The target is an SRPBCC family protein from Actinomycetes, or possibly one domain of it. Its site is a largely nonpolar surface where a strand, several loops and a helix meet.

Target sequence: MNTQEATRFVDAPPSRVRRALLTPRALPDWNPAFHTVEGPAHAATGVEYPMTVRGGLSGHWRYTAIDDRSIHTAWQVPGFRETGVWRLEPHGSGTVVTHAFGHHGPLALVLSKAYRGVGELRLDRLARRVTRPAP

Starting minibinder, 94 residues: PTIADIKEFLRRANKLKKRAQKGEFTKEDAAKLNALIKQLKKAMGGQFPKAIENWFKRNMRRIAKGEMSSHQITELVKLVMFLFRLVLDEMLAN

Predicted complex (target, then binder):
């Protein structure tokens, strides 16, 4: 099992960060793992959201717990599973976001090099998305 | 293996994918898929861990026992194609 953790201050209120995490169809816009995510527009536990990853494999995304200050997630494709958490701590007018995740399955070792630094990348992309002015 | 070899393995895998998508995957197709997995192991060398080899062996046993749907077989073939594409991309980058 391979795990990572990254933390970043995000200059947006926790509610804006939380909303971005709870918009499953928009995950491909900022999270580099995903090519498409489909299914209901609302985020809910117990729902499997069909998705494809970059590279073409198909699988499902799900929320395993949704709390005010933490969002627990899981997704899988054949041979590779991720479990993760996003924790949101108010800090001034912004948010300190911690993202931790682990990889499981036979492909976890094969892909471990490709996933180096991904926690920081996801946080940077999330921050850019939630601090960008609306068009 | 050469770049041409990897491209040919991708062509063969794509043919198997199409047969799986149509629900036409036979025991002969399974043997061809197993042969491609052996070629993938050779092409990946030390980057093909024993855990992934064992995982493929378990899935090939499931196919032989009729325990995998056409969709599951299709996704397995797509995984083999994905790994061949990783090898090809690395070879082309050098």
């Amino acid at each position: 099992m391979n795990t990572q953790e990254a933390t970043r201050f995000v200059d947006a209120p926790p509610s804006r960060v939380r909303r971005a995490l709870l918009t499953p169809r928009a995950l491909p816009d900022w999270n580099p793992a995903f090519h498409t995510v489909e299914g209901p527009a609302h985020a809910a536990t117990g729902v499997e959201y069909p998705m494809t990853v970059r590279g073409g494999l198909s699988g499902h995304w799900r929320y395993t717990a949704i709390d005010d200050r933490s969002i627990h997630t899981a997704w899988q494709v054949p041979g590779f599973r991720e479990t993760g958490v996003w924790r949101l701590e108010p800090h001034g007018s912004g948010t300190v976001v911690t993202h931790a995740f682990g990889h499981h399955g036979p492909l976890a070792l094969v892909l471990s090099k490709a996933y180096r630094g991904v926690g920081e990348l996801r946080l940077d992309r999330l921050a850019r998305r939630v601090t960008r002015p609306a068009p | 293996p050469t770049i041409a070899d990897i491209k040919e393995f991708l062509r063969r895998a794509n043919k198997l994918k199409k047969r799986a998508q149509k629900g036409e995957f036979t025991k002969e197709d399974a043997a061809k898929l197993n042969a491609l997995i052996k070629q993938l192991k050779k092409a990946m060398g030390g980057q093909f861990p024993k855990a992934i080899e064992n995982w493929f062996k378990r899935n090939m046993r499931r196919i032989a026992k009729g325990e995998m749907s056409s969709h599951q077989i299709t996704e397995l073939v797509k995984l083999v194609m994905f790994l061949f594409r990783l090898v090809l991309d690395e070879m082309l980058a050098n």

On the target, the strand carries Gly56, Leu57 and Ser58; the loops carry Gly55, Pro78, Gly79, Pro106 and Leu107; and the helix carries Val110, Leu111 and Lys113. All structures and binding effects here are model predictions, and experiments might show otherwise.

Every mutation is made in the binder, on the best design so far, called the parent. The first parent is the starting design, which has no reliable placement on the target.

## Design 1: positions 75 and 82

Glutamate 75 to glutamine with phenylalanine 82 to isoleucine: a far better predicted binder, and the new parent. Helix 4, which holds both residues, now settles against the target's strand. Gln75 rests on target Leu57, Ser58 and Pro78 and hydrogen-bonds to the Ser58 backbone, while Ile82 meets target Gly55 and Leu57. A neutral amide and a smaller hydrophobic group plausibly suit this uncharged surface, though their contributions cannot be separated.

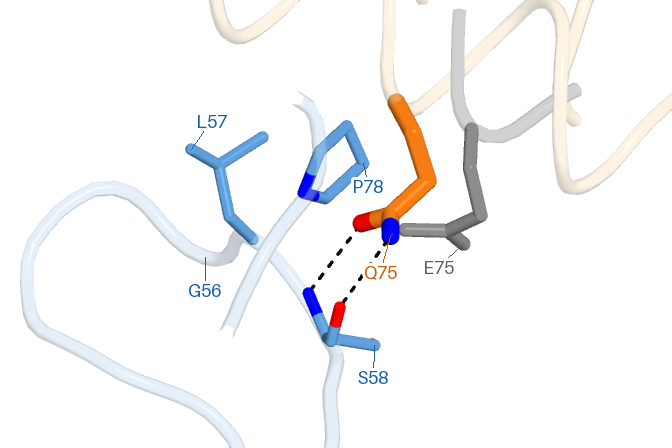
Glutamate 75 to glutamine near target Leu57, Ser58 and Pro78, with the old side chain gray, the new one orange and target residues blue. Only one of the repeated predictions is pictured each time, with dashes for its possible hydrogen bonds; only those that persist from model to model count as bonds in the text.

## Design 2: positions 55 and 75

When tryptophan 55 to serine and glutamine 75 to serine are applied, predicted binding weakens sharply. In the parent, Trp55 on helix 3 covers target Pro78, Gly79 and Pro106; the variant has no dependable placement. Serine is probably too short to replace either that ring or Gln75's reach to the strand.

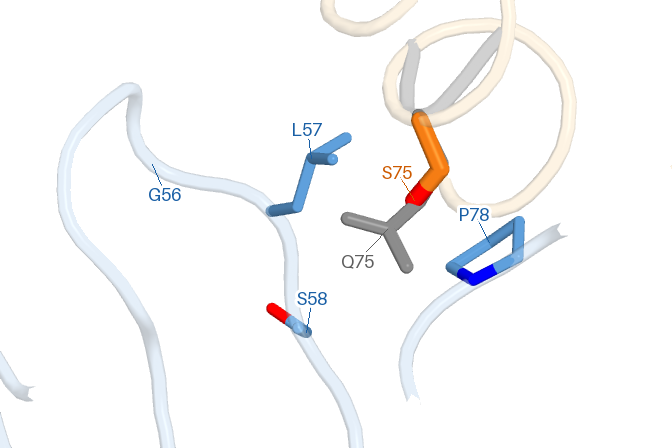
Glutamine 75 to serine, overlaid on the parent's pose, near target Leu57, Ser58 and Pro78.

## Design 3: positions 55 and 83

Against the parent, the variant with tryptophan 55 to phenylalanine and leucine 83 to valine roughly ties on predicted affinity and is not kept. Phe55 holds target Gly79 and Pro106 and trades Pro78 for Leu107. On helix 4, residue 83 leaves target Leu111 and only grazes Val110. Binder Ala51, Lys78 and Leu79 gain contacts with target Pro106, Leu57 and Pro78, respectively. A smaller aromatic ring seems adequate, perhaps helped by these neighbors.

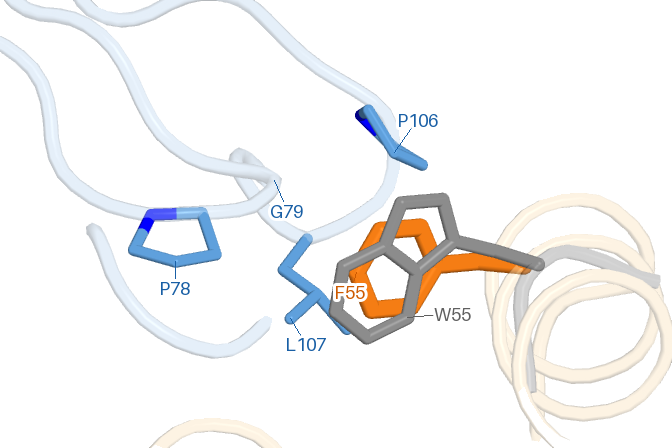
Tryptophan 55 to phenylalanine among target Pro78, Gly79, Pro106 and Leu107.

## Design 4: positions 75 and 83

With glutamine 75 to histidine and leucine 83 to valine introduced, computed affinity falls steeply, and the parent stays. The binder no longer docks convincingly. Histidine's rigid ring may be unable to reproduce glutamine's hydrogen bond to target Ser58, although this pair does not isolate it.

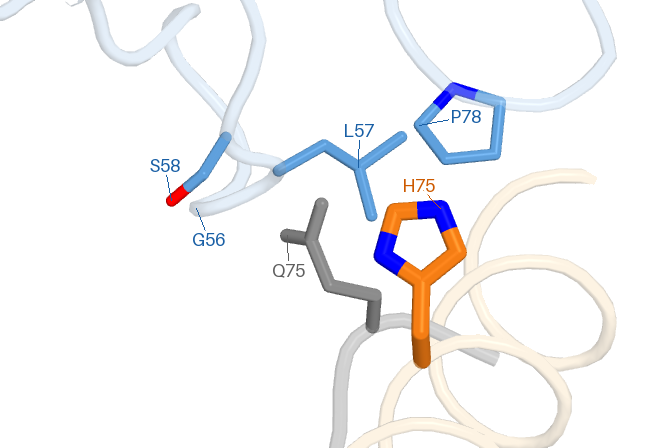
Glutamine 75 to histidine beside target Leu57, Ser58 and Pro78.

## Design 5: position 83

The model estimates that leucine 83 to valine alone leaves binding about the same, so Leu83 stays. Valine rests on target Val110 instead of Leu111, and binder Trp55 gains target Leu107. One nonpolar contact apparently substitutes for another, which points to histidine as the main problem in design 4.

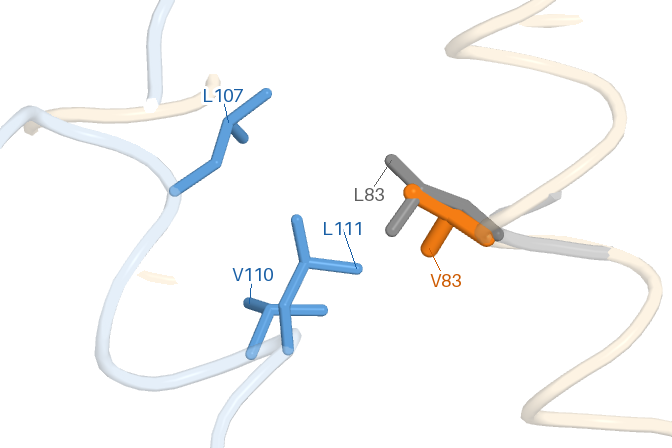
Leucine 83 to valine near target Leu107, Val110 and Leu111.

## Design 6: positions 47 and 82

According to the prediction, the variant with glutamine 47 to tryptophan and isoleucine 82 to threonine binds far worse than the parent. No clear binding mode remains. The parent's Gln47, in a loop, only brushes target Val110 and Lys113, while Ile82 lies against target Gly55 and Leu57. A polar hydroxyl beside that leucine, a bulky ring in the loop, or both could be responsible.

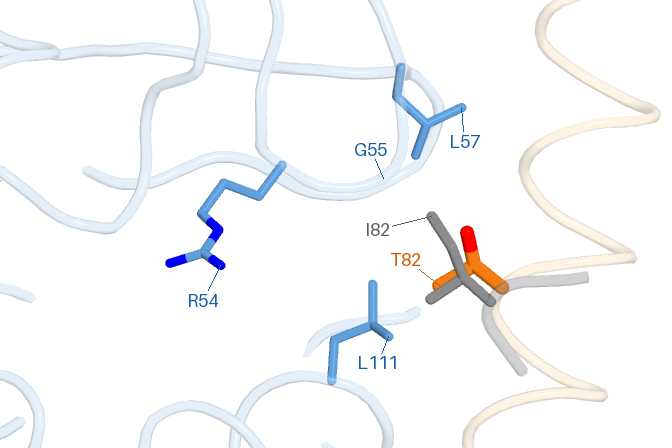
Isoleucine 82 to threonine near target Gly55, Leu57 and Leu111.

## Design 7: positions 83 and 86

Leucine 83 to serine with leucine 86 to methionine: a much worse predicted binder, with no settled position on the target. In the parent's helix 4, Leu83 contacts target Leu111, and Leu86 skims target Val110 and Ala114. Since valine is tolerated at 83, losing nonpolar character there is a plausible cause, but methionine may contribute.

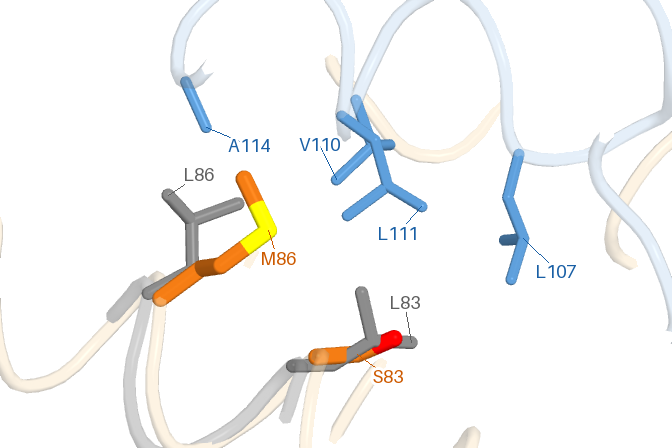
Leucine 83 to serine and leucine 86 to methionine near target Val110, Leu111 and Ala114.

## Design 8: position 79

When leucine 79 to valine is applied, binding is expected to strengthen greatly, and this design becomes the parent. Val79, on helix 4, touches target Leu57 and Leu107 just as leucine does, while binder Lys78 shifts its packing from target Gly56 to Leu57. The shorter side chain may let the helix seat more comfortably, but the contacts do not explain so large a gain.

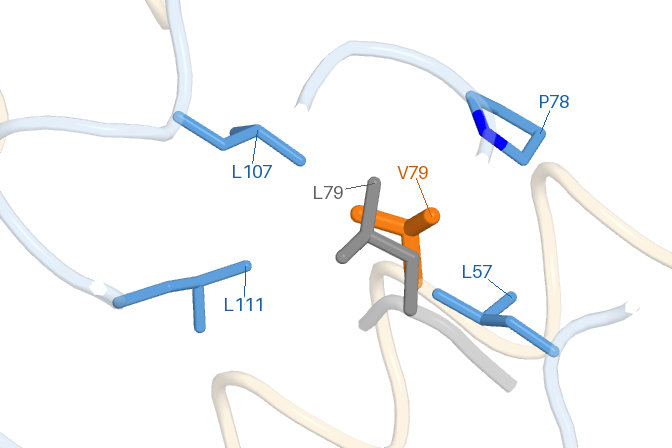
Leucine 79 to valine among target Leu57, Pro78, Leu107 and Leu111.

## Design 9: positions 51 and 55

Against the parent, the variant with alanine 51 to tryptophan and tryptophan 55 to alanine loses heavily on modelled affinity. Its placement becomes uncertain. The parent's Ala51 sits on target Pro106, and Trp55 spans target Pro78, Gly79, Pro106 and Leu107. Moving the ring one turn along helix 3 may both uncover those loops and crowd Pro106.

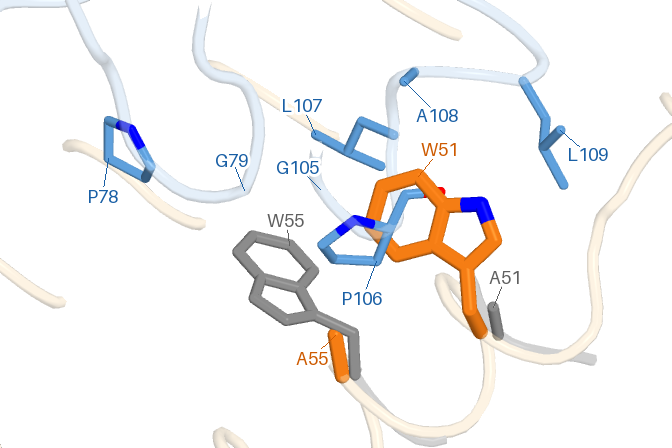
Alanine 51 to tryptophan and tryptophan 55 to alanine, overlaid on the parent's pose, near target Pro78, Gly79, Pro106 and Leu107.

## Design 10: position 75

With glutamine 75 to phenylalanine introduced, predicted affinity drops far below the parent's. No trustworthy complex forms. Phenylalanine's side chain cannot hydrogen-bond to the backbone of target Ser58, and its bulk may fit poorly between target Leu57 and Pro78.

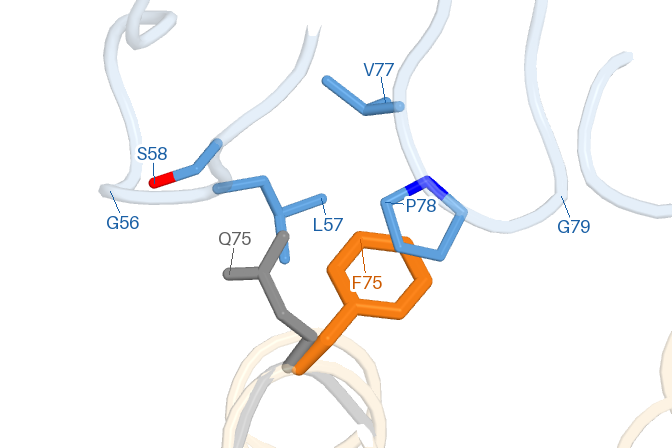
Glutamine 75 to phenylalanine, overlaid on the parent's pose, beside target Leu57, Ser58 and Pro78.

## Design 11: positions 49 and 52

The model estimates that proline 49 to threonine with isoleucine 52 to valine boosts binding, and both carry forward. Loop residue 49 gives up target Leu109 and Val110. On helix 3, residue 52 keeps target Leu107 but leaves Pro106 and Val110, and binder Val79 loses target Leu107. These losses do not explain the improvement; a more flexible loop or less crowding might.

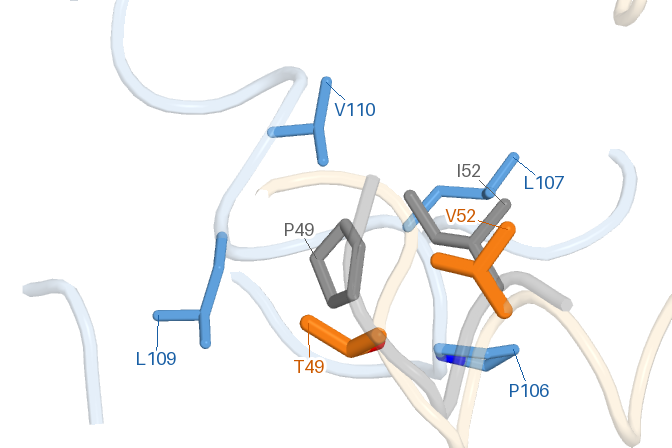
Proline 49 to threonine and isoleucine 52 to valine near target Pro106, Leu107, Leu109 and Val110.

## Design 12: position 47

According to the prediction, the glutamine 47 to aspartate variant binds much like the parent, which is retained. Aspartate replaces glancing contacts with a salt bridge to target Lys113. At the interface's edge, that attraction may only repay the cost of shedding water from the charges.

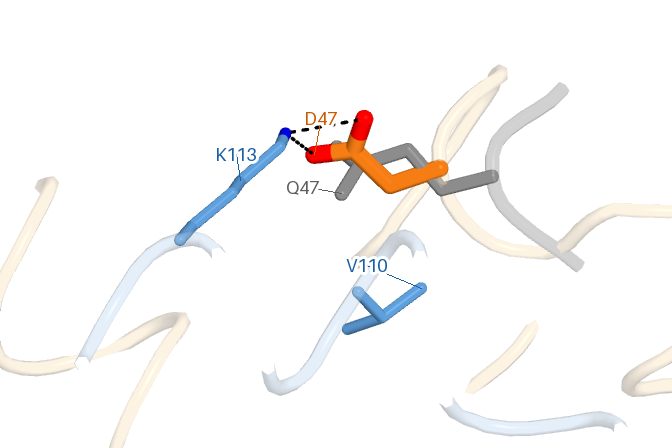
Glutamine 47 to aspartate beside target Val110 and Lys113.

## Design 13: positions 47 and 85

Glutamine 47 to asparagine with arginine 85 to glycine: essentially no change in predicted binding, and neither is kept. Asn47 still brushes target Val110, and residue 85 on helix 4 has no lasting target contact before or after. Both positions appear peripheral.

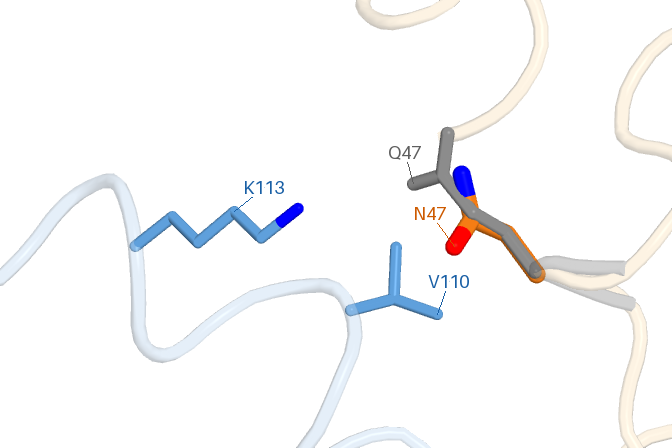
Glutamine 47 to asparagine beside target Val110 and Lys113.

## Design 14: positions 47 and 55

When glutamine 47 to leucine and tryptophan 55 to isoleucine are applied, modelled binding weakens greatly. Leu47 settles on target Val110 and binder Leu86 gains target Leu111, but Ile55 keeps only target Pro106. The added contacts apparently cannot make up for uncovering target Pro78, Gly79 and Leu107.

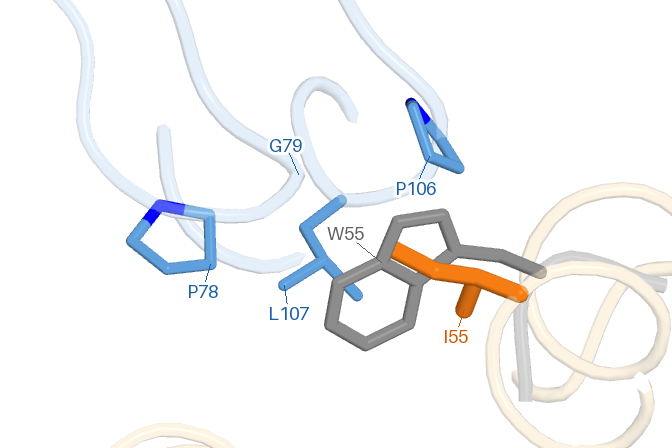
Tryptophan 55 to isoleucine among target Pro78, Gly79, Pro106 and Leu107.

## Design 15: positions 44 and 75

Against the parent, the variant with methionine 44 to tryptophan and glutamine 75 to glutamate loses on predicted affinity. On helix 2, Trp44 keeps target Val110 and adds Lys113, while binder Leu83 gains target Val110 and Leu111. Glu75 retains a hydrogen bond to target Ser58 but loses Pro78. Partly burying a charge could be the cost, though the tryptophan cannot be ruled out.

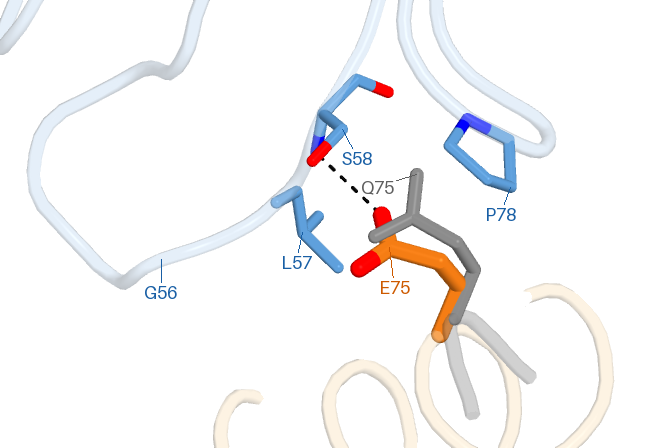
Glutamine 75 to glutamate beside target Leu57, Ser58 and Pro78.

## Design 16: position 55

With tryptophan 55 to valine introduced, computed affinity falls sharply. Like isoleucine, valine reaches only target Pro106, and new packing between binder Lys78 and target Gly56 does not compensate. This single mutation suggests that hydrophobicity is insufficient here: spanning both loops seems to take a broad ring.

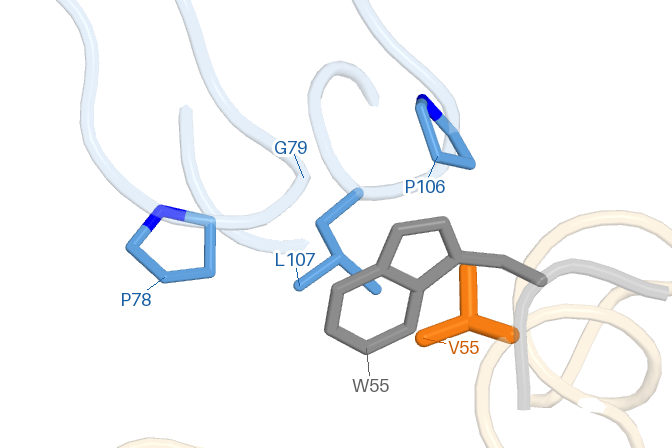
Tryptophan 55 to valine among target Pro78, Gly79, Pro106 and Leu107.

## Design 17: positions 52 and 79

The model estimates that valine 52 to methionine with valine 79 to alanine hardly changes binding, so the parent stands. Met52 keeps target Leu107, while Ala79 only grazes target Leu57 and Leu107. Binder Lys78 loses target Leu57, and binder Ile82 gains target Gly55. These gains and losses may cancel.

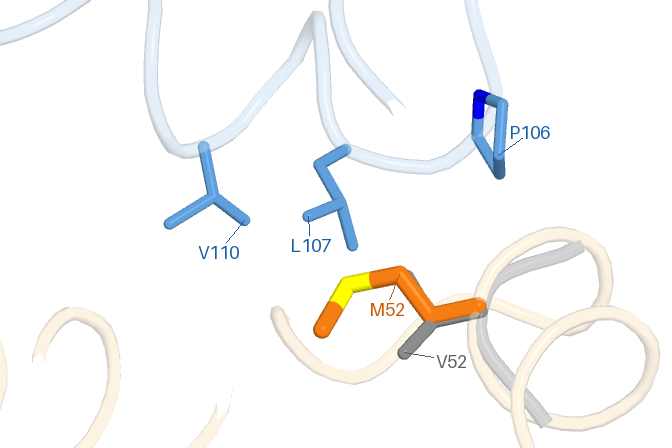
Valine 52 to methionine near target Pro106, Leu107 and Val110.

## The resulting binder

Design 11 is the best overall, with a confidently modelled interface and far better predicted binding than the start. It carries Gln75 and Ile82 from design 1, Val79 from design 8, and its own Thr49 and Val52.

Final sequence: PTIADIKEFLRRANKLKKRAQKGEFTKEDAAKLNALIKQLKKAMGGQFTKAVENWFKRNMRRIAKGEMSSHQITQLVKVVMILFRLVLDEMLAN

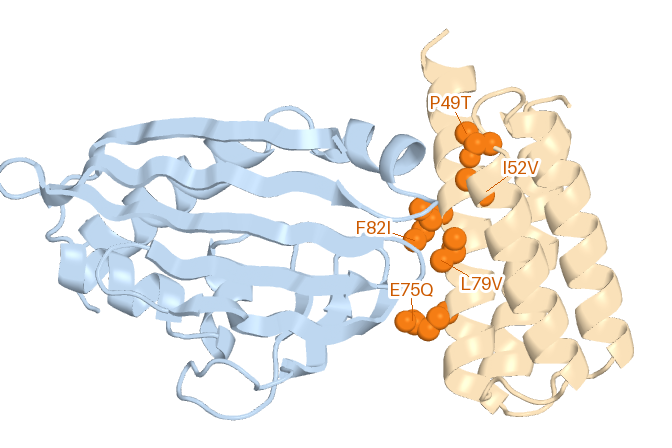
The final complex, with the target pale blue, the binder pale orange and side chains that differ from the start as orange spheres.

## What this target wants

The predictions favor two anchors. One is an aromatic ring at binder position 55, over the target loops bearing Pro78 and Pro106: tryptophan, with phenylalanine apparently tolerated. The other is glutamine at 75, a neutral side chain that hydrogen-bonds to the target's Ser58 backbone.

Around them, the predictions favor modest nonpolar side chains: Val79 and Ile82 on target Leu57, Ala51 on target Pro106, Val52 on target Leu107, and Met44 on target Val110. Binder Lys78, never varied, rests on target Leu57 and hydrogen-bonds to the Gly56 backbone. Leucine or valine serves at binder position 83, and a salt bridge from 47 adds little.

The clearest things to avoid in the binder are a small or branched aliphatic residue at 55, a ring at 75, and leucine in place of valine at 79. Serine or glutamate at 75 and polar residues at 82 or 83 also look unfavorable, though that evidence comes only from paired mutations.